Shaping a minibinder against a bacterial DNA polymerase subunit beta

This site on bacterial DNA polymerase subunit beta presents three kinds of chemistry at once: a cluster of negatively charged aspartates, a helix with exposed hydrophobic side chains, and a stretch that mixes aromatic, polar and basic residues. Here a 76-residue minibinder with three helices has to face them all.

Target sequence: MIQTKIGIPMDKIIAFCQKWKIKEFSLFGSVLRDDFRPDSDVDVMVSFEERAGWDLSDWVDMIEELKVIFGRDVDLVEKGTIRNPFRRHSIMKTKEVLYAA

Starting binder: MRLISKDLLQKLIAIAHRYERKWKRKASREKDKNSIEYKLYMYYYLKNRNIRKQLEELSKFPKVDDEEVHNIIFGN

The two are predicted to dock like this:
């Protein structure tokens, strides 16, 4: 039961996570709130299974695939790389996990 | 040594620029310039602006090292 301002194509998200060896896939930010705008990015946080080892081309491919899945721009962030403690706390408190391996 | 393609480098520049604009817009909408929120938005604005500028400088060279680009985006 996830309340978002967009439809959630779970079949495509599961396939994406399996393809990219994602351990956890979460939404955060305005897509979960009433202040989501027509031009808003979908904010996505992922963590990967150990030893995934993706490069820059893979990272861009993930972003482009998510743009197709969600039909809009995506801000893709890897869990554990958010150094600002205020941002990290806010995301962890408010995120919605859509997939966990 | 691995060279980054010009196409991939341009895509990365575009992504950094989109993030830069996003954070700049968030900062400009924040009324309290002393708030933690404003400082957070300005931090990410300046970070992404710096990434974009560094990648644009690299794009001027005929051959660009993939690892150097990776360090700009994901490093300190």

All structures here are predicted, and every effect on binding comes from a computed score rather than an experiment. Each candidate is made from, and compared with, the best design so far, called the template.

1. Q: What does K22R do in binder helix 1? A: It gives a better predicted binder and becomes the template. The lysine forms salt bridges with target D43 and D75. In a shifted pose, the arginine pairs with target D41 and also lies against D73 and D75. Its broad, charged tip may suit the aspartate cluster, though new contacts from binder Y19 and W23 could contribute.

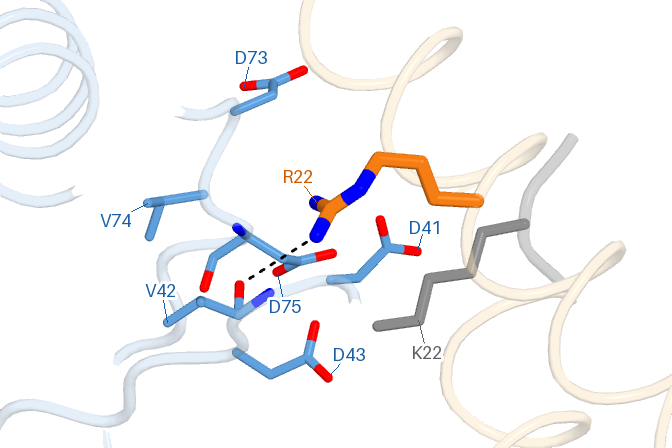
K22R beside target D41, D43, D73 and D75, with the old side chain gray, the new one orange and target residues blue. Throughout, dashed lines are the polar contacts of just the one model drawn; the text goes by what most predictions agree on, which may be fewer bonds.

2. Q: How do I36L, K39F and L40E fare in helix 2? A: The candidate is far inferior by the score and is dropped. All three original side chains rest on target F86, and none of their replacements does. Binder E40 gains a salt bridge to target R87, apparently too little to offset the lost packing.

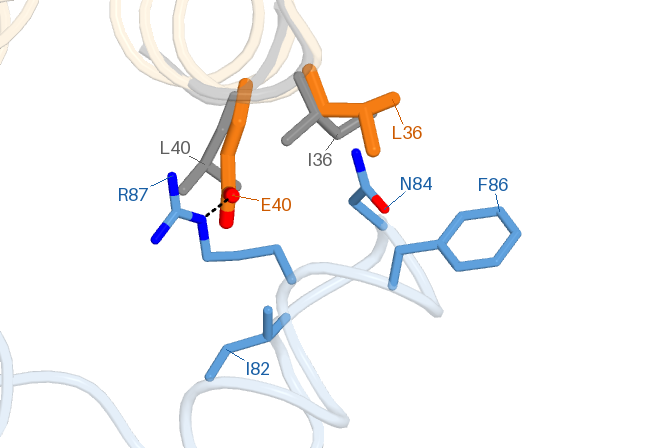
L40E and I36L near target N84, F86 and R87, with the old binder laid onto the new pose.

3. Q: What about E30Y, in a binder loop? A: It is computed to be strongly unfavorable, so E30 stays. A salt bridge to target R33 becomes a hydrogen bond, and binder R25 loses its pairing with target D41. A neutral hydroxyl is probably a poor substitute for the charge.

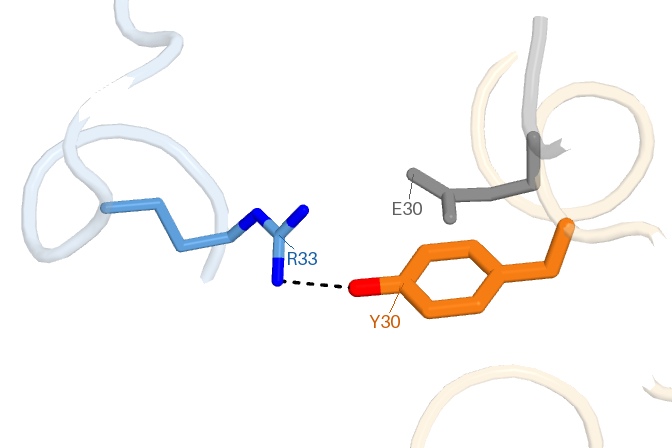
E30Y beside target R33.

4. Q: What happens with Y19R, K39R and L40V? A: This candidate is more likely to bind, by the model, and all three substitutions carry forward. Binder R19 keeps the tyrosine's hydrogen bond to the target L76 backbone, loses the one to V74, and adds a salt bridge to D75. The pose shifts, binder positions 39 and 40 leave target F86, and V40 meets target N84. The new charge pair plausibly helps, but its share is not isolated.

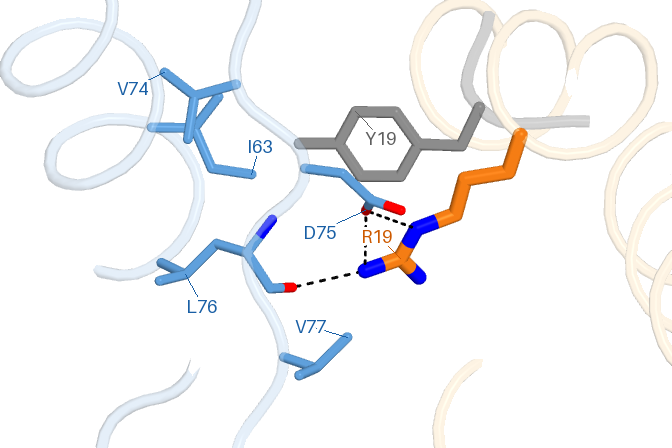
Y19R beside target V74, D75 and L76.

5. Q: How does R22F compare? A: It makes a much poorer predicted binder and is discarded. In the template, R22 forms salt bridges with target D41, D43 and D75, which phenylalanine cannot do. That is the likely cause, although the model cannot place this candidate reliably.

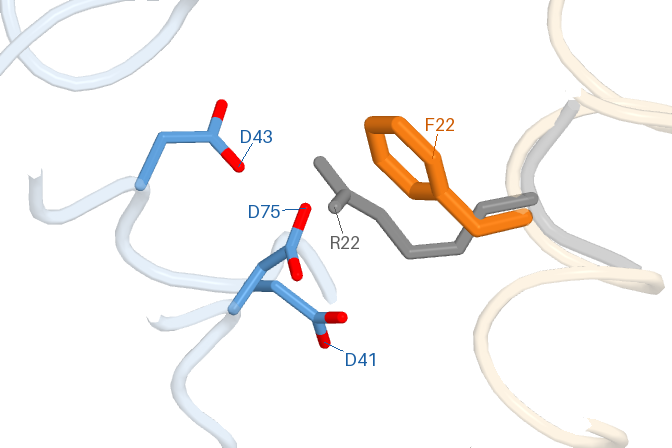
R22F with target D41, D43 and D75.

6. Q: What comes of combining R18S, I36L and Y44E? A: The result is inferior by the score, and the template stands. Binder S18 gives up salt bridges to target D41 and D73, L36 still touches target F86, and E44 gains a salt bridge to target R87. The lost pairs are one possible cause.

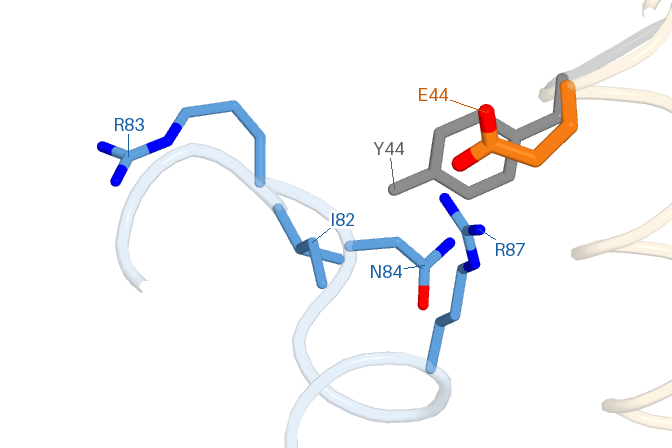
Y44E near target N84 and R87.

7. Q: And Y44E alone? A: It is computed to be favorable and enters the template. Tyrosine lies against target N84 and R87, whereas glutamate both touches R87 and complements its charge. Binder Y43 takes up the contact with target N84. This suggests that the previous setback involves R18S, I36L or the combination.

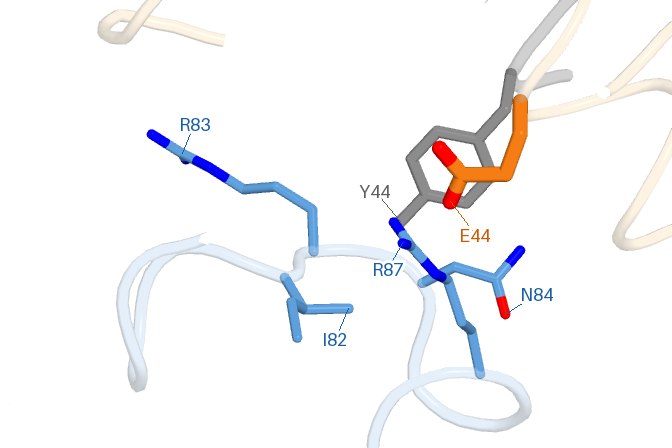
Y44E with target I82, R83, N84 and R87.

8. Q: What does the neighboring substitution Y43W do? A: The score is about level, so it is not adopted. The larger ring keeps contact with target N84 and also reaches R83, with no evident benefit.

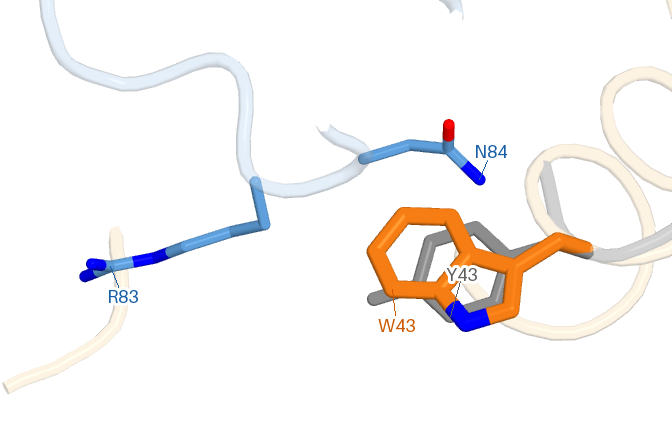
Y43W beside target R83 and N84.

9. Q: How do I4N, L12A and F74M perform? A: The candidate is far less likely to bind, by the model, and is set aside. Binder L12 covers target L56 and V60, while F74 covers target L56 and W59 and makes a backbone hydrogen bond to R83. Their replacements only graze L56, and binder position 4 loses its faint contact. Poorer coverage of the hydrophobic patch is the probable cost.

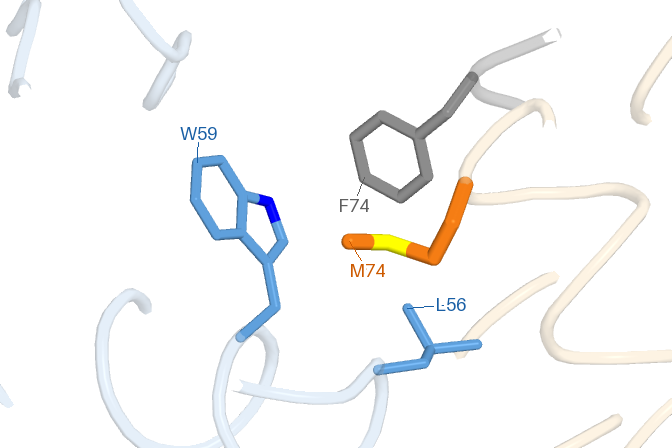
F74M beside target L56 and W59.

10. Q: What is the effect of H70L in helix 3? A: It yields a poorer predicted binder, so H70 remains. Both side chains sit against target L56, and the contacts do not explain the decline.

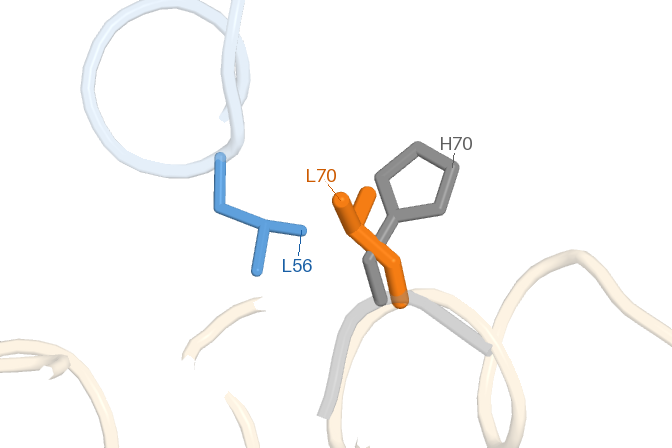
H70L beside target L56.

11. Q: Where does V40E lead? A: It is computed to be roughly neutral, leaving the template unchanged. Valine only brushes target N84, F86 and R87. Glutamate makes a backbone hydrogen bond to N84 and settles against the other two. However, binder R22 and K26 now lie near target R87 and R33, respectively, and repulsion may cancel the gain.

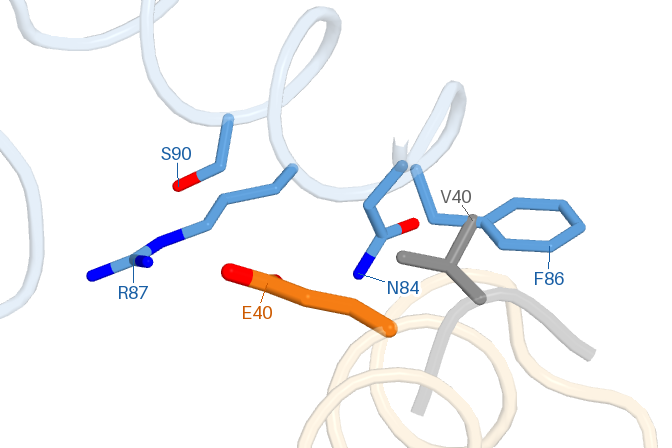
V40E among target N84, F86 and R87.

12. Q: What follows from R2E, R19Q, V69M and F74V? A: The set is far inferior by the score and is not kept. Binder Q19 lacks the salt bridge to target D75 and the hydrogen bond to L76. Binder M69 scarcely reaches target L56, V74 leaves target L56 and W59, and E2 makes no stable contact. Two patches suffer together, so blame cannot be assigned to one.

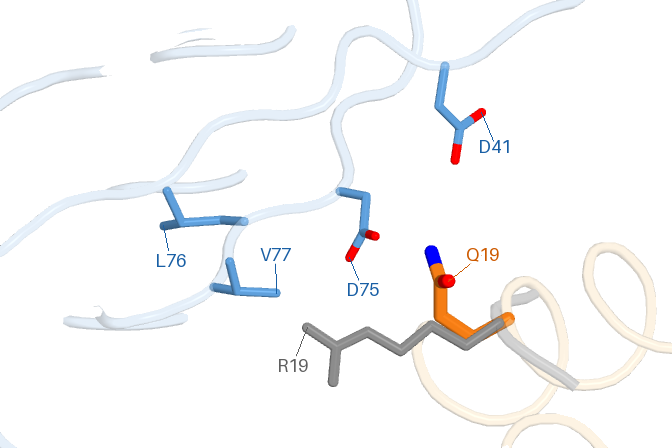
R19Q near target D41, D75 and L76.

13. Q: How do K26D, I36L, V40E and Y43W behave together? A: They give a better predicted binder, which becomes the template. Binder L36 touches target H89 as well as F86, E40 repeats its contacts from candidate 11, and W43 spreads over target N84, P85 and F86. Binder D26 has no lasting contact, but removing the lysine may avoid the repulsion from target R33 seen earlier. Since V40E and Y43W are each neutral alone, the gain presumably needs the other substitutions or a joint effect.

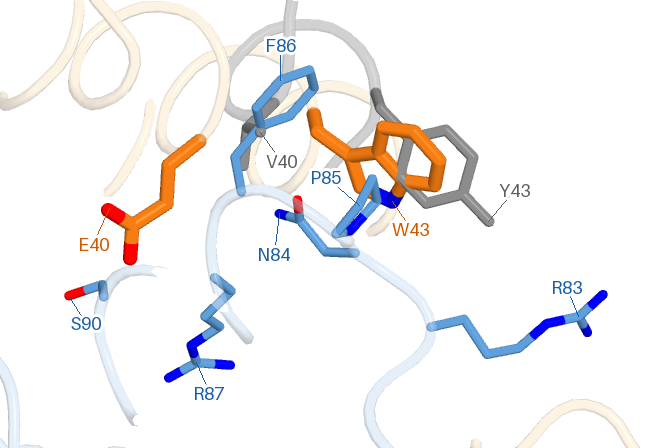
V40E and Y43W along target N84, P85, F86 and R87.

14. Q: What does R18S do by itself? A: The candidate is about as likely to bind, by the model, and R18 is retained. Serine loses the salt bridges to target D41 and D73, so these seem dispensable in this template. Their loss is therefore an uncertain explanation for candidate 6, and its cost may depend on the surrounding design.

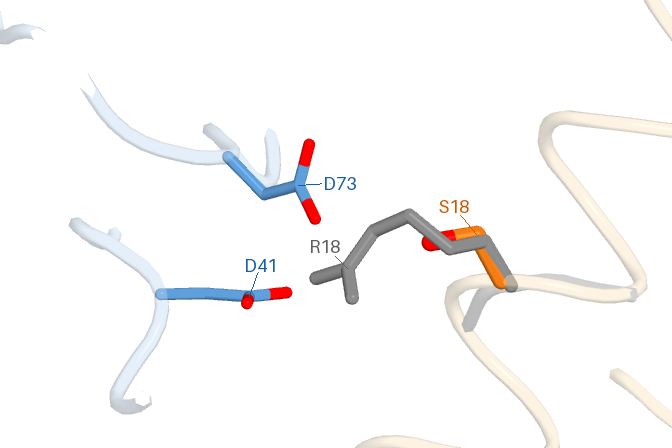
R18S near target D41 and D73.

15. Q: What about I15A, R18E, D26L and R29N, all in helix 1? A: They are computed to be highly unfavorable and are dropped. Binder A15 no longer reaches target V60, E18 puts a negative charge beside target D73, and N29 loses target R37 and D39. Binder position 26 still has no stable contact. Given that serine is tolerated at 18, the charge reversal or the other losses probably account for the fall.

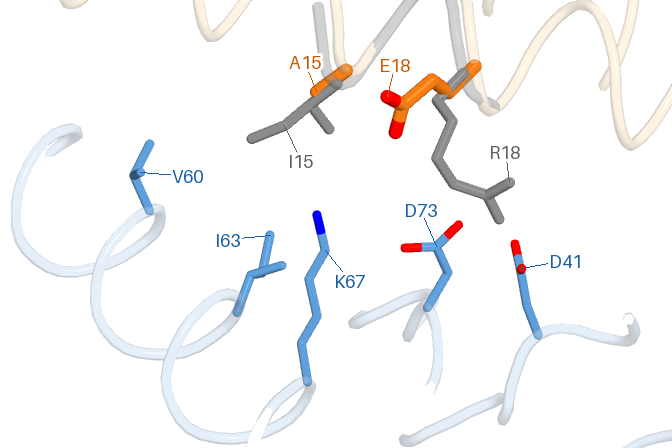
R18E and I15A near target D41, V60, I63 and D73.

16. Q: How do L8V, R18K, E44I and I73N turn out? A: They make a far poorer predicted binder, and the template holds. Binder V8 keeps target S57 but loses L56 and V60, while I44 touches target R87 without the salt bridge or the hydrogen bond to N84. Binder K18 pairs only with target D73, and N73 trades a faint contact with target L56 for one with R83. Lost packing and lost charge pairing may both matter.

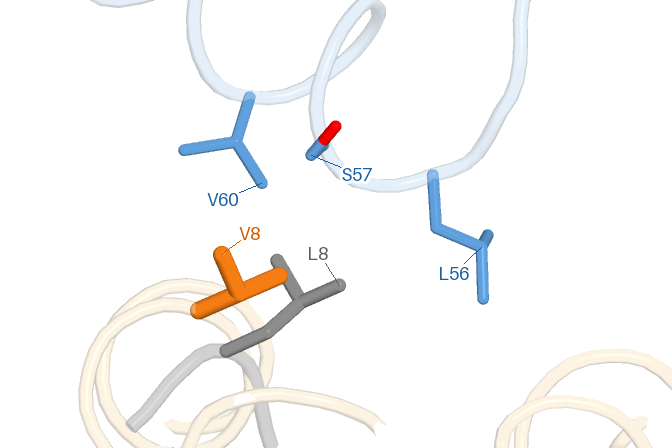
L8V beside target L56, S57 and V60.

The best design is candidate 13, far superior to the start by the score and with a confidently predicted interface. It carries Y19R, K22R, K26D, I36L, K39R, L40E, Y43W and Y44E.

Final binder: MRLISKDLLQKLIAIAHRRERRWKRDASREKDKNSLEYREYMWEYLKNRNIRKQLEELSKFPKVDDEEVHNIIFGN

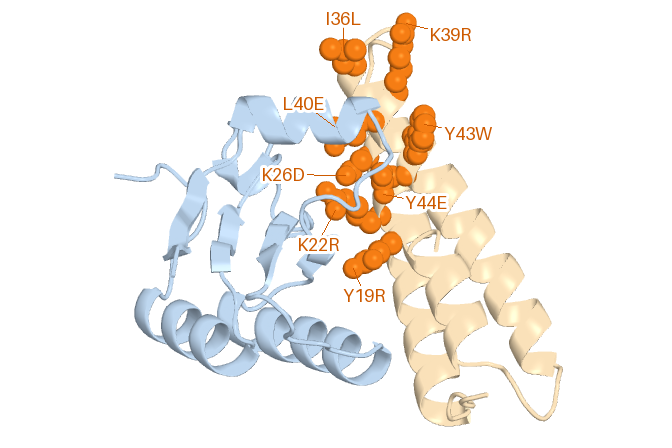
The whole final complex, with the target pale blue, the binder pale orange and side chains that differ from the start as orange spheres.

At the target's aspartate cluster, the predictions favor arginines at binder positions 19 and 22, pairing with target D41, D43 and D75. Binder position 18 is more forgiving, at least of serine in the final design. Over target L56, W59 and V60, they favor large hydrophobic side chains such as binder L8, L12 and F74, although that evidence comes from grouped substitutions. Nearby, histidine is preferred to leucine at binder position 70.

Along target N84 to H89, the predictions favor binder E44 opposite target R87, with binder L36, E40 and W43 gathered as a set around target F86. They argue against an aromatic ring in place of binder R22 or E30 and, less directly, against an acid facing target D73, smaller side chains on the hydrophobic patch, or leaving target F86 uncovered.